# An antibody Fv against the acidic face of a ferredoxin domain

A surface crowded with carboxylates poses a chemical problem: a binder has to displace water from charged groups and make up for the loss, while also fitting the nonpolar side chains between them. The site here is such a mixture, spread over helix and loop in a 2Fe-2S ferredoxin-type domain-containing protein from Rhabditida. All structures and binding outcomes below are computed predictions, and none is an experimental finding.

Target sequence: MWKNLLSTTPKLLRQLIQHRPYSSESAVKVTFKTRTGDIAATGQLGESLLDVVINNDLPLDGFGACEGTVACCTCHVILNPEHFNRLAEASEEEMDMLDLAPALDDYSRLGCQVVLTKADKPEITVVVPDETRDARTL

Starting Fv: VH: EVQLVQSGAEVKKPGSSVKVSCKASGGSISKLAISWVRQAPGQGLEWMGVIYQLLGILNYAQKFQGRVTITADESTSTAYMELSSLRSEDTAVYYCARLRGYRSWFTSWGQGTLVTVSS VL: NFMLTQPHSVSESPGKTVTISCTRSSGSIGDRSVQWYQQRPGSAPTTVIYENNKRPSGVPDRFSGSIDSSSNSASLTISGLKTEDEADYYCQSSDSDRDGVVFGGGTKLTVL

Structure prediction before any mutation:
Amino acid sequence: MWKNLLSTTPKLLRQLIQHRPYSSESAVKVTFKTRTGDIAATGQLGESLLDVVINNDLPLDGFGACEGTVACCTCHVILNPEHFNRLAEASEEEMDMLDLAPALDDYSRLGCQVVLTKADKPEITVVVPDETRDARTL
Amino acid sequence: EVQLVQSGAEVKKPGSSVKVSCKASGGSISKLAISWVRQAPGQGLEWMGVIYQLLGILNYAQKFQGRVTITADESTSTAYMELSSLRSEDTAVYYCARLRGYRSWFTSWGQGTLVTVSS
Amino acid sequence: NFMLTQPHSVSESPGKTVTISCTRSSGSIGDRSVQWYQQRPGSAPTTVIYENNKRPSGVPDRFSGSIDSSSNSASLTISGLKTEDEADYYCQSSDSDRDGVVFGGGTKLTVL
């Protein structure tokens, strides 16, 4: 019954019913560059890149397998230097997971630890490396 | 924090081999990138190679290719460096060091092992 | 492959400031992070600077690191020199992802 009501609801009302905060003033366009092409989405300030993937149901299979618990490197992204340099330092837990990542880069971060801020407006681009590992299976 | 403890000093004859151990605590050896670095008396630091078992990485510096063998044993949490066909110029202090793959820096160093090669 | 070149020695008086350079022979100094290690006589090296300009816990703030793209070099600066700063200093970078490590030739710092 609840799902049927949502099917006739305007887009903005559906966003409110899903309890996802939305404001165009809070929006950041995020482009995920992958081996097979670019995937664009809108994120909100305070969301992580993992949140953006989940909340927009992006087709990034296996991304964020540990659900942001810093127990895997499957949300590994590579940032441009300007974006990387404005972030807080990675924690020891994050660095330990990044040490296990294939295609590791100096500007690598775990996407679950990369939180959108005002400095990311109006848009950012991040690279999703071709291969990832789930440390829970290693 | 990872701590590295190395085997004791050794005196060797030219033409023989030496095997230096490096026991890690505070982490699983297979999940650590362990490098070997040596320092001849009065000389600088010289990188010899790295092992990172979980990722299948085993790389040697070109200078030591063919003479050095780096291994690790997860059951004892110990990495090994074996240098064969020893010469007097191999007299050095040999260090193991944990190389953080992310941003490629040495986070922990062993205390060093003096290997003296003399007749 | 590239080399990292350091002066063989530097000296300065207690309380003064010294700068040790580390020049990269090919490629850009900014391509990979630069680390600095201190080695006192008879001891293993210890890290004093990582990621160009960051200090590990316990390293005094009088140690600082910088990068200069125009001279293709990194620098270690030690202010307020103390006699315990007398040591050898090595810069380090890498020329491949996780596979190759390059050390500078080392600089002997004498505190007179």

Numbering runs sequentially along each chain rather than by an antibody scheme. Each round makes one replacement in the incumbent, the best design so far, and is judged against it.

## The tip of CDR-H3

Round 1, heavy-chain Y102V, is in summary a predicted setback. The tyrosine lies against target F84, M95, L98, L104 and S108 and hydrogen-bonds to the backbone of S108, while its own backbone bonds to target D99. The valine variant has no reliably placed complex, so its contacts are unknown. A short, branched side chain presumably cannot span the surface that the ring covers.

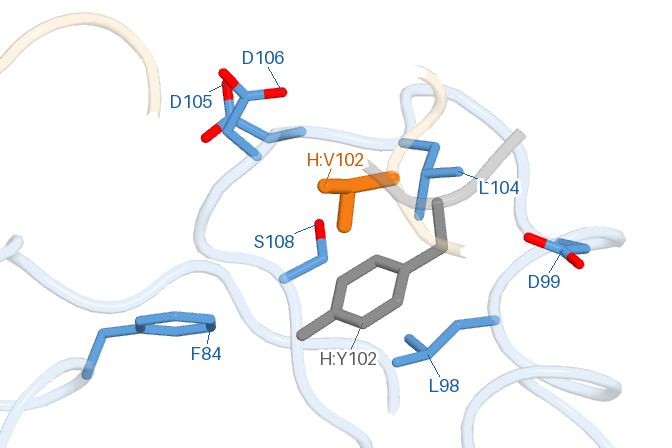
Heavy-chain Y102V, with the old side chain in gray, the new one in orange, and target residues including F84, L98, L104 and S108 in blue. Here and below, any dashes link polar atoms that lie close in one sampled model; the text goes by what most predictions agree on, which may be fewer bonds.

Introduced into this binder in round 2, heavy-chain R103Y is a setback for predicted binding. The arginine rests against target F84 and D106 and hydrogen-bonds to the D106 backbone. No dependable structure emerges with tyrosine. A ring might seem a natural partner for F84, but it probably cannot reproduce the reach and bonding geometry of arginine.

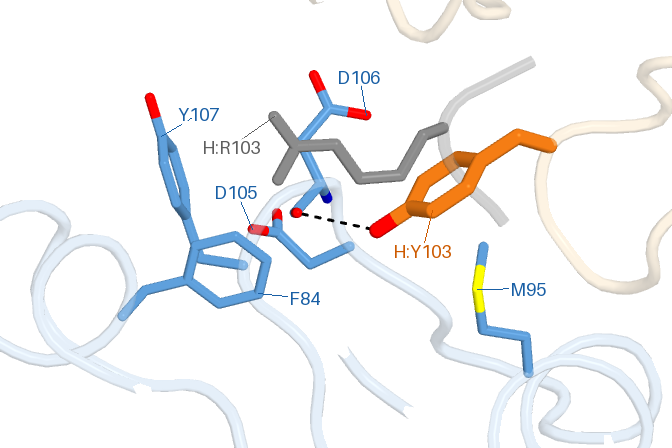
Heavy-chain R103Y beside target F84, M95, D106 and Y107.

Round 3 tries heavy-chain R103W, and per the model, binding moves downward from the incumbent. Again the complex is too uncertain to show what replaces the contacts with target F84 and D106. Both aromatics fall short, which suggests that this spot suits a slender, flexible hydrogen-bond donor. The starting design remains the incumbent.

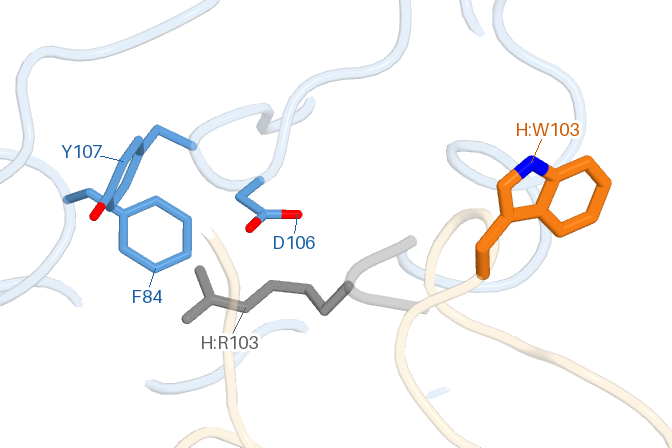
Heavy-chain R103W laid onto the earlier design's pose, with target F84, D106 and Y107.

## CDR-L1 and the base of CDR-H3

In round 4, the modelled interaction of the light-chain S33P variant gains strength over the incumbent. Serine at this CDR-L1 position only grazes target D106, whereas proline packs against it. Proline also restricts the backbone and may steady the neighbouring light-chain R32, which starts out in a salt bridge with D106. Elsewhere, heavy-chain L55 loses touch with target L100, and heavy-chain R98 loses its salt bridge to target D96. The balance is still favorable, and S33P is carried forward.

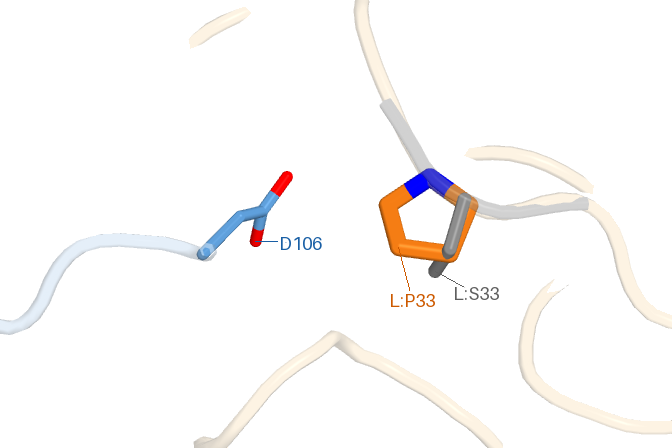
Light-chain S33P next to target D106.

Think of round 5, light-chain P33Y, as a large downgrade to predicted binding. The proline that sits against target D106 is gone, and the tyrosine variant cannot be placed with confidence. A plausible reading is that the phenol is too bulky here, with the loss of backbone restraint adding to the cost.

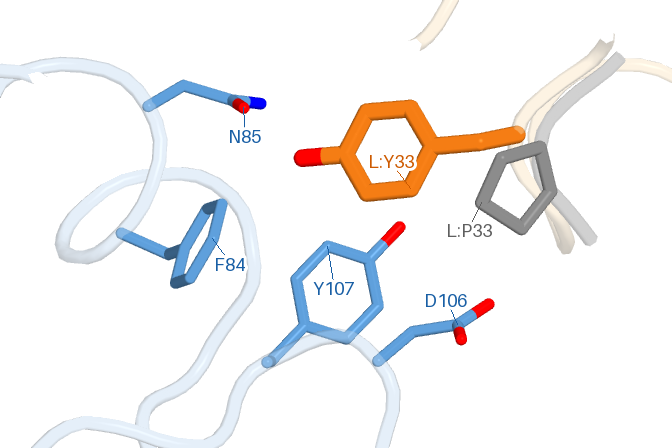
Light-chain P33Y with target F84, N85, D106 and Y107.

For round 6, heavy-chain R98H, computed affinity shows a steep decline from the incumbent. This arginine, at the base of CDR-H3, forms a salt bridge with target D99. Histidine is shorter and mostly uncharged at neutral pH, so it is unlikely to maintain that pairing, though there is no trustworthy structure to check.

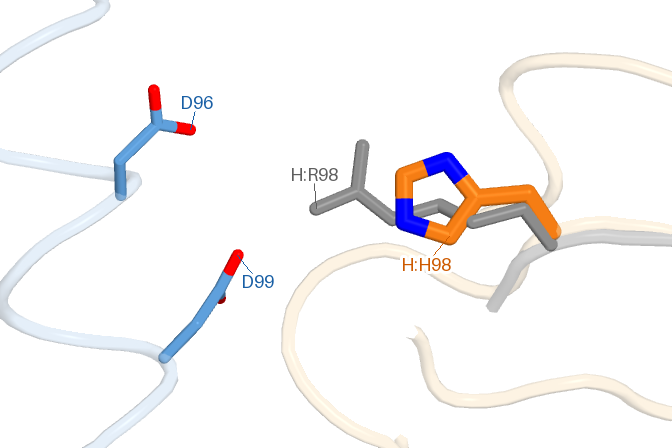
Heavy-chain R98H superimposed on the earlier design's pose, with target D96 and D99.

Round 7, light-chain P33A, sums up as a predicted setback. Alanine makes a backbone hydrogen bond to target D106 in place of the proline's packing. It has the amide hydrogen that proline lacks, but the new bond apparently does not repay the lost contact or rigidity. Proline ranks above serine, alanine and tyrosine, consistent with a preference for something compact and constrained, and it stays.

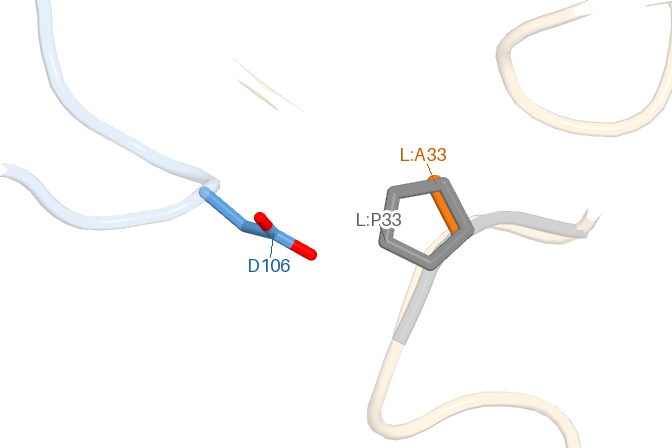
Light-chain P33A alongside target D106.

## CDR-H3 against the target helix

Introduced in round 8, heavy-chain Y102F is a major setback for modelled binding. Phenylalanine keeps the ring that lies among target F84, M95, L98 and L104, and removes only the hydroxyl, the group able to bond to the S108 backbone. Even so, no convincing pose results. The inference is that this hydrogen bond matters greatly, perhaps by holding the ring in register.

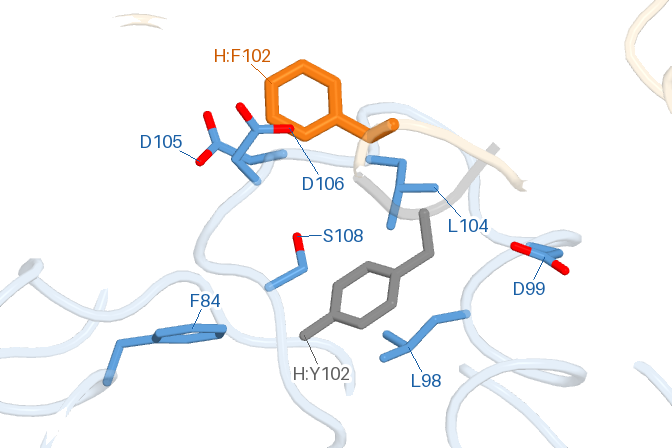
Heavy-chain Y102F laid onto the earlier design's pose, among target F84, L98, L104 and S108.

With heavy-chain Y102I in round 9, the model has binding move sharply downward from the incumbent. Isoleucine is hydrophobic enough for target M95, L98 and L104, but it has neither the tyrosine's flat shape nor a polar tip to offer S108. Its placement is unresolved, but the result suggests that nonpolar bulk alone is insufficient.

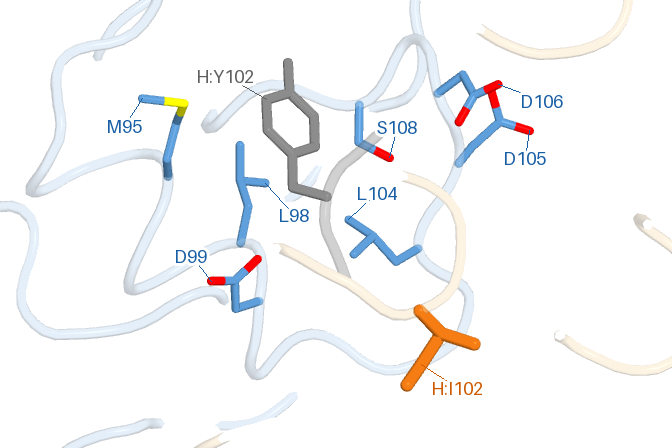
Heavy-chain Y102I overlaid on the earlier design's pose, with target M95, L98, L104 and S108.

In round 10, the predicted interaction of the heavy-chain Y102D variant loses much strength against the incumbent. Aspartate gives up the ring and brings a negative charge to a nonpolar patch flanked by the target's own acids. Desolvation and repulsion are both likely costs, although the geometry is too uncertain to confirm either. Tyrosine stays.

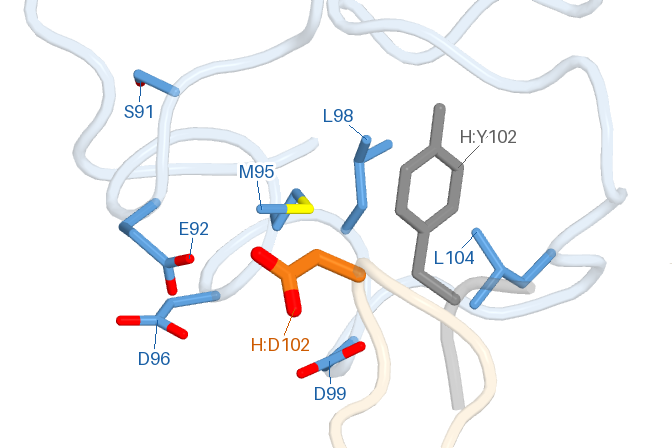
Heavy-chain Y102D set onto the earlier design's pose, near target E92, M95, D96, L98 and D99.

Regard round 11, heavy-chain R100V, as a severe downgrade to expected binding. The arginine forms salt bridges with target E92, D96 and D99, lies against M95 and hydrogen-bonds to its backbone. Those acids fall on successive turns of the helix, so one long cationic side chain can work along that face. Valine has neither the charge nor the length, which probably explains the drop; the model settles on no clear arrangement for it.

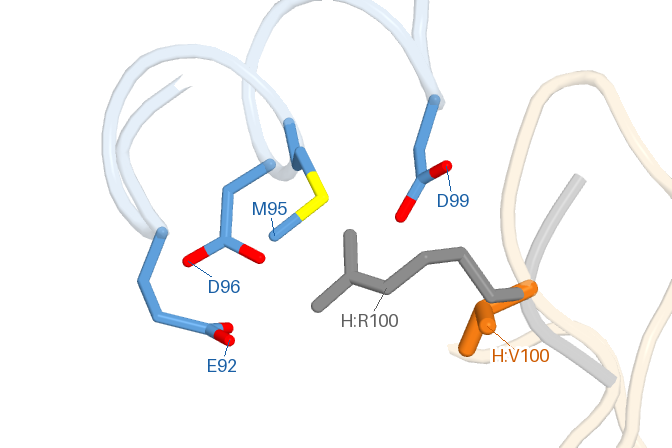
Heavy-chain R100V laid onto the earlier design's pose, with target E92, M95, D96 and D99.

## CDR-H2 and CDR-H3 around the end of the helix

For round 12, heavy-chain L54Y, computed affinity registers an improvement over the incumbent. Both the old leucine and the new tyrosine in CDR-H2 lean on target L100, so the contacts alone do not explain the gain. The broader ring may simply cover that leucine better. L54Y is carried forward alongside light-chain S33P.

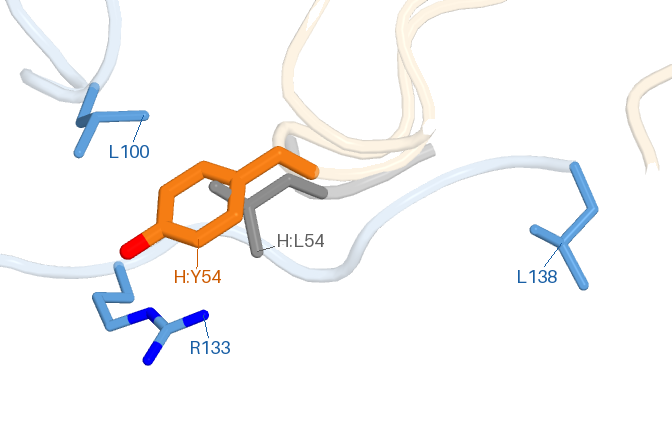
Heavy-chain L54Y with target L100, R133 and L138.

Round 13, heavy-chain G101R, amounts to a large predicted improvement. Glycine offers only a hydrogen bond from its backbone to target D99. Arginine keeps that bond, adds hydrogen bonds to the backbone of target D99 and A101, and packs against D99 and L104.

Notice that no salt bridge appears, acidic as the site is. Backbone carbonyls near the end of a helix often lack partners within the protein, and a guanidinium is well suited to them. The gain plausibly comes from that bonding together with the added packing. G101R joins the incumbent.

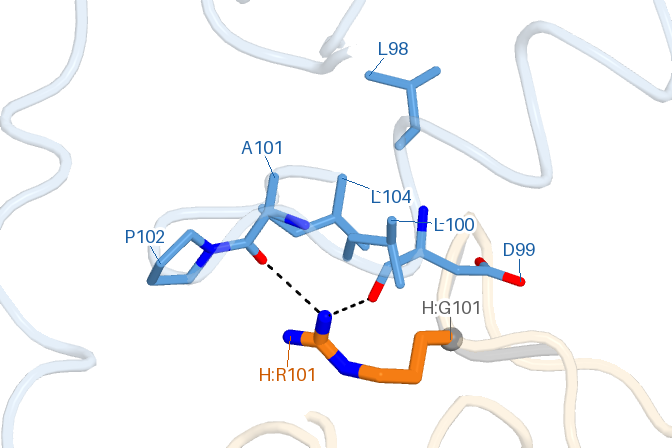
Heavy-chain G101R among target D99, L100, A101, P102 and L104.

Introduced into this design in round 14, heavy-chain R100F is a large setback for predicted binding. Phenylalanine does lie against target M95, D96 and D99, but the salt bridges and the hydrogen bond to the M95 backbone disappear. Heavy-chain R101 also stops packing against target D99, as do light-chain R32 and P33 against target D106. Taken with the valine result, this suggests that filling the space is of little use unless the carboxylates have a charged partner.

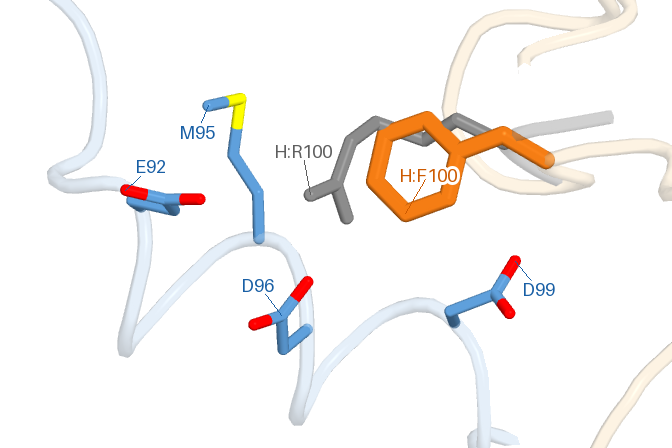
Heavy-chain R100F facing target E92, M95, D96 and D99.

Round 15 makes heavy-chain R101Y, and according to the model, binding moves downward relative to the incumbent. Tyrosine retains the bond from its own backbone to target D99 and the contact with L104. It loses the packing against D99 and the hydrogen bonds to the backbone of target D99 and A101, which supports the idea that these underlie the arginine's advantage. Other shifts may contribute: heavy-chain R100 gains packing against target D99, while heavy-chain L55 parts from target P102 and heavy-chain Y102 from target F84. Arginine stays.

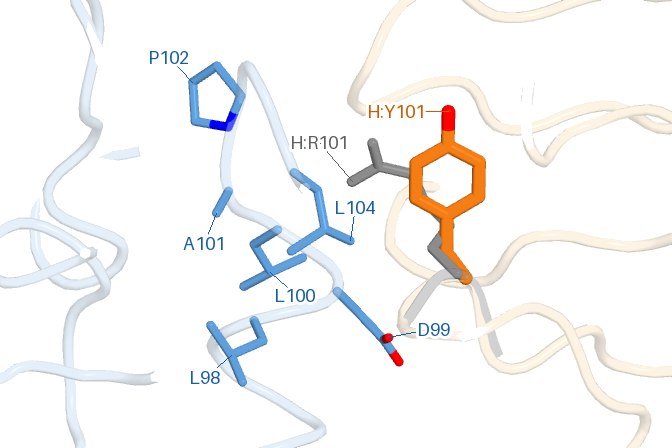
Heavy-chain R101Y with target D99, A101, P102 and L104.

## The assembled interface

The best design overall combines light-chain S33P with heavy-chain L54Y+G101R. It is predicted to bind far better than the starting design, and its interface is modelled with confidence.

Final Fv: VH: EVQLVQSGAEVKKPGSSVKVSCKASGGSISKLAISWVRQAPGQGLEWMGVIYQYLGILNYAQKFQGRVTITADESTSTAYMELSSLRSEDTAVYYCARLRRYRSWFTSWGQGTLVTVSS VL: NFMLTQPHSVSESPGKTVTISCTRSSGSIGDRPVQWYQQRPGSAPTTVIYENNKRPSGVPDRFSGSIDSSSNSASLTISGLKTEDEADYYCQSSDSDRDGVVFGGGTKLTVL

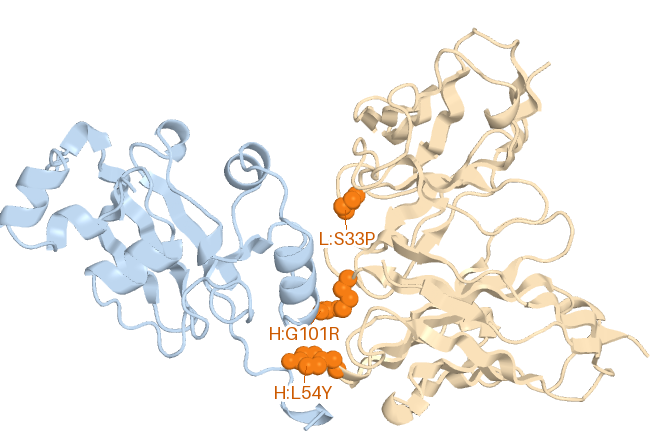
The whole final complex, with the target in pale blue, the binder in pale orange and the side chains that differ from the start as orange spheres.

The predictions favor an interface carried by heavy-chain CDR-H3, where the arginines do different jobs. Heavy-chain R98 and R100 pair with the acids of the target helix, both reaching D96 and D99 in the final model and R100 also reaching E92. Heavy-chain R101 and R103 combine packing with hydrogen bonds to the target backbone. Between them, heavy-chain Y102 appears to need both its ring, for the nonpolar patch, and its hydroxyl, for target S108. At the margins, the predictions prefer tyrosine at heavy-chain 54 over target L100, and a compact, rigid proline at light-chain 33 beside target D106.

They argue against exchanging the CDR-H3 arginines for short or aromatic residues, putting bulk at light-chain 33, or altering heavy-chain Y102, even by the removal of a single oxygen.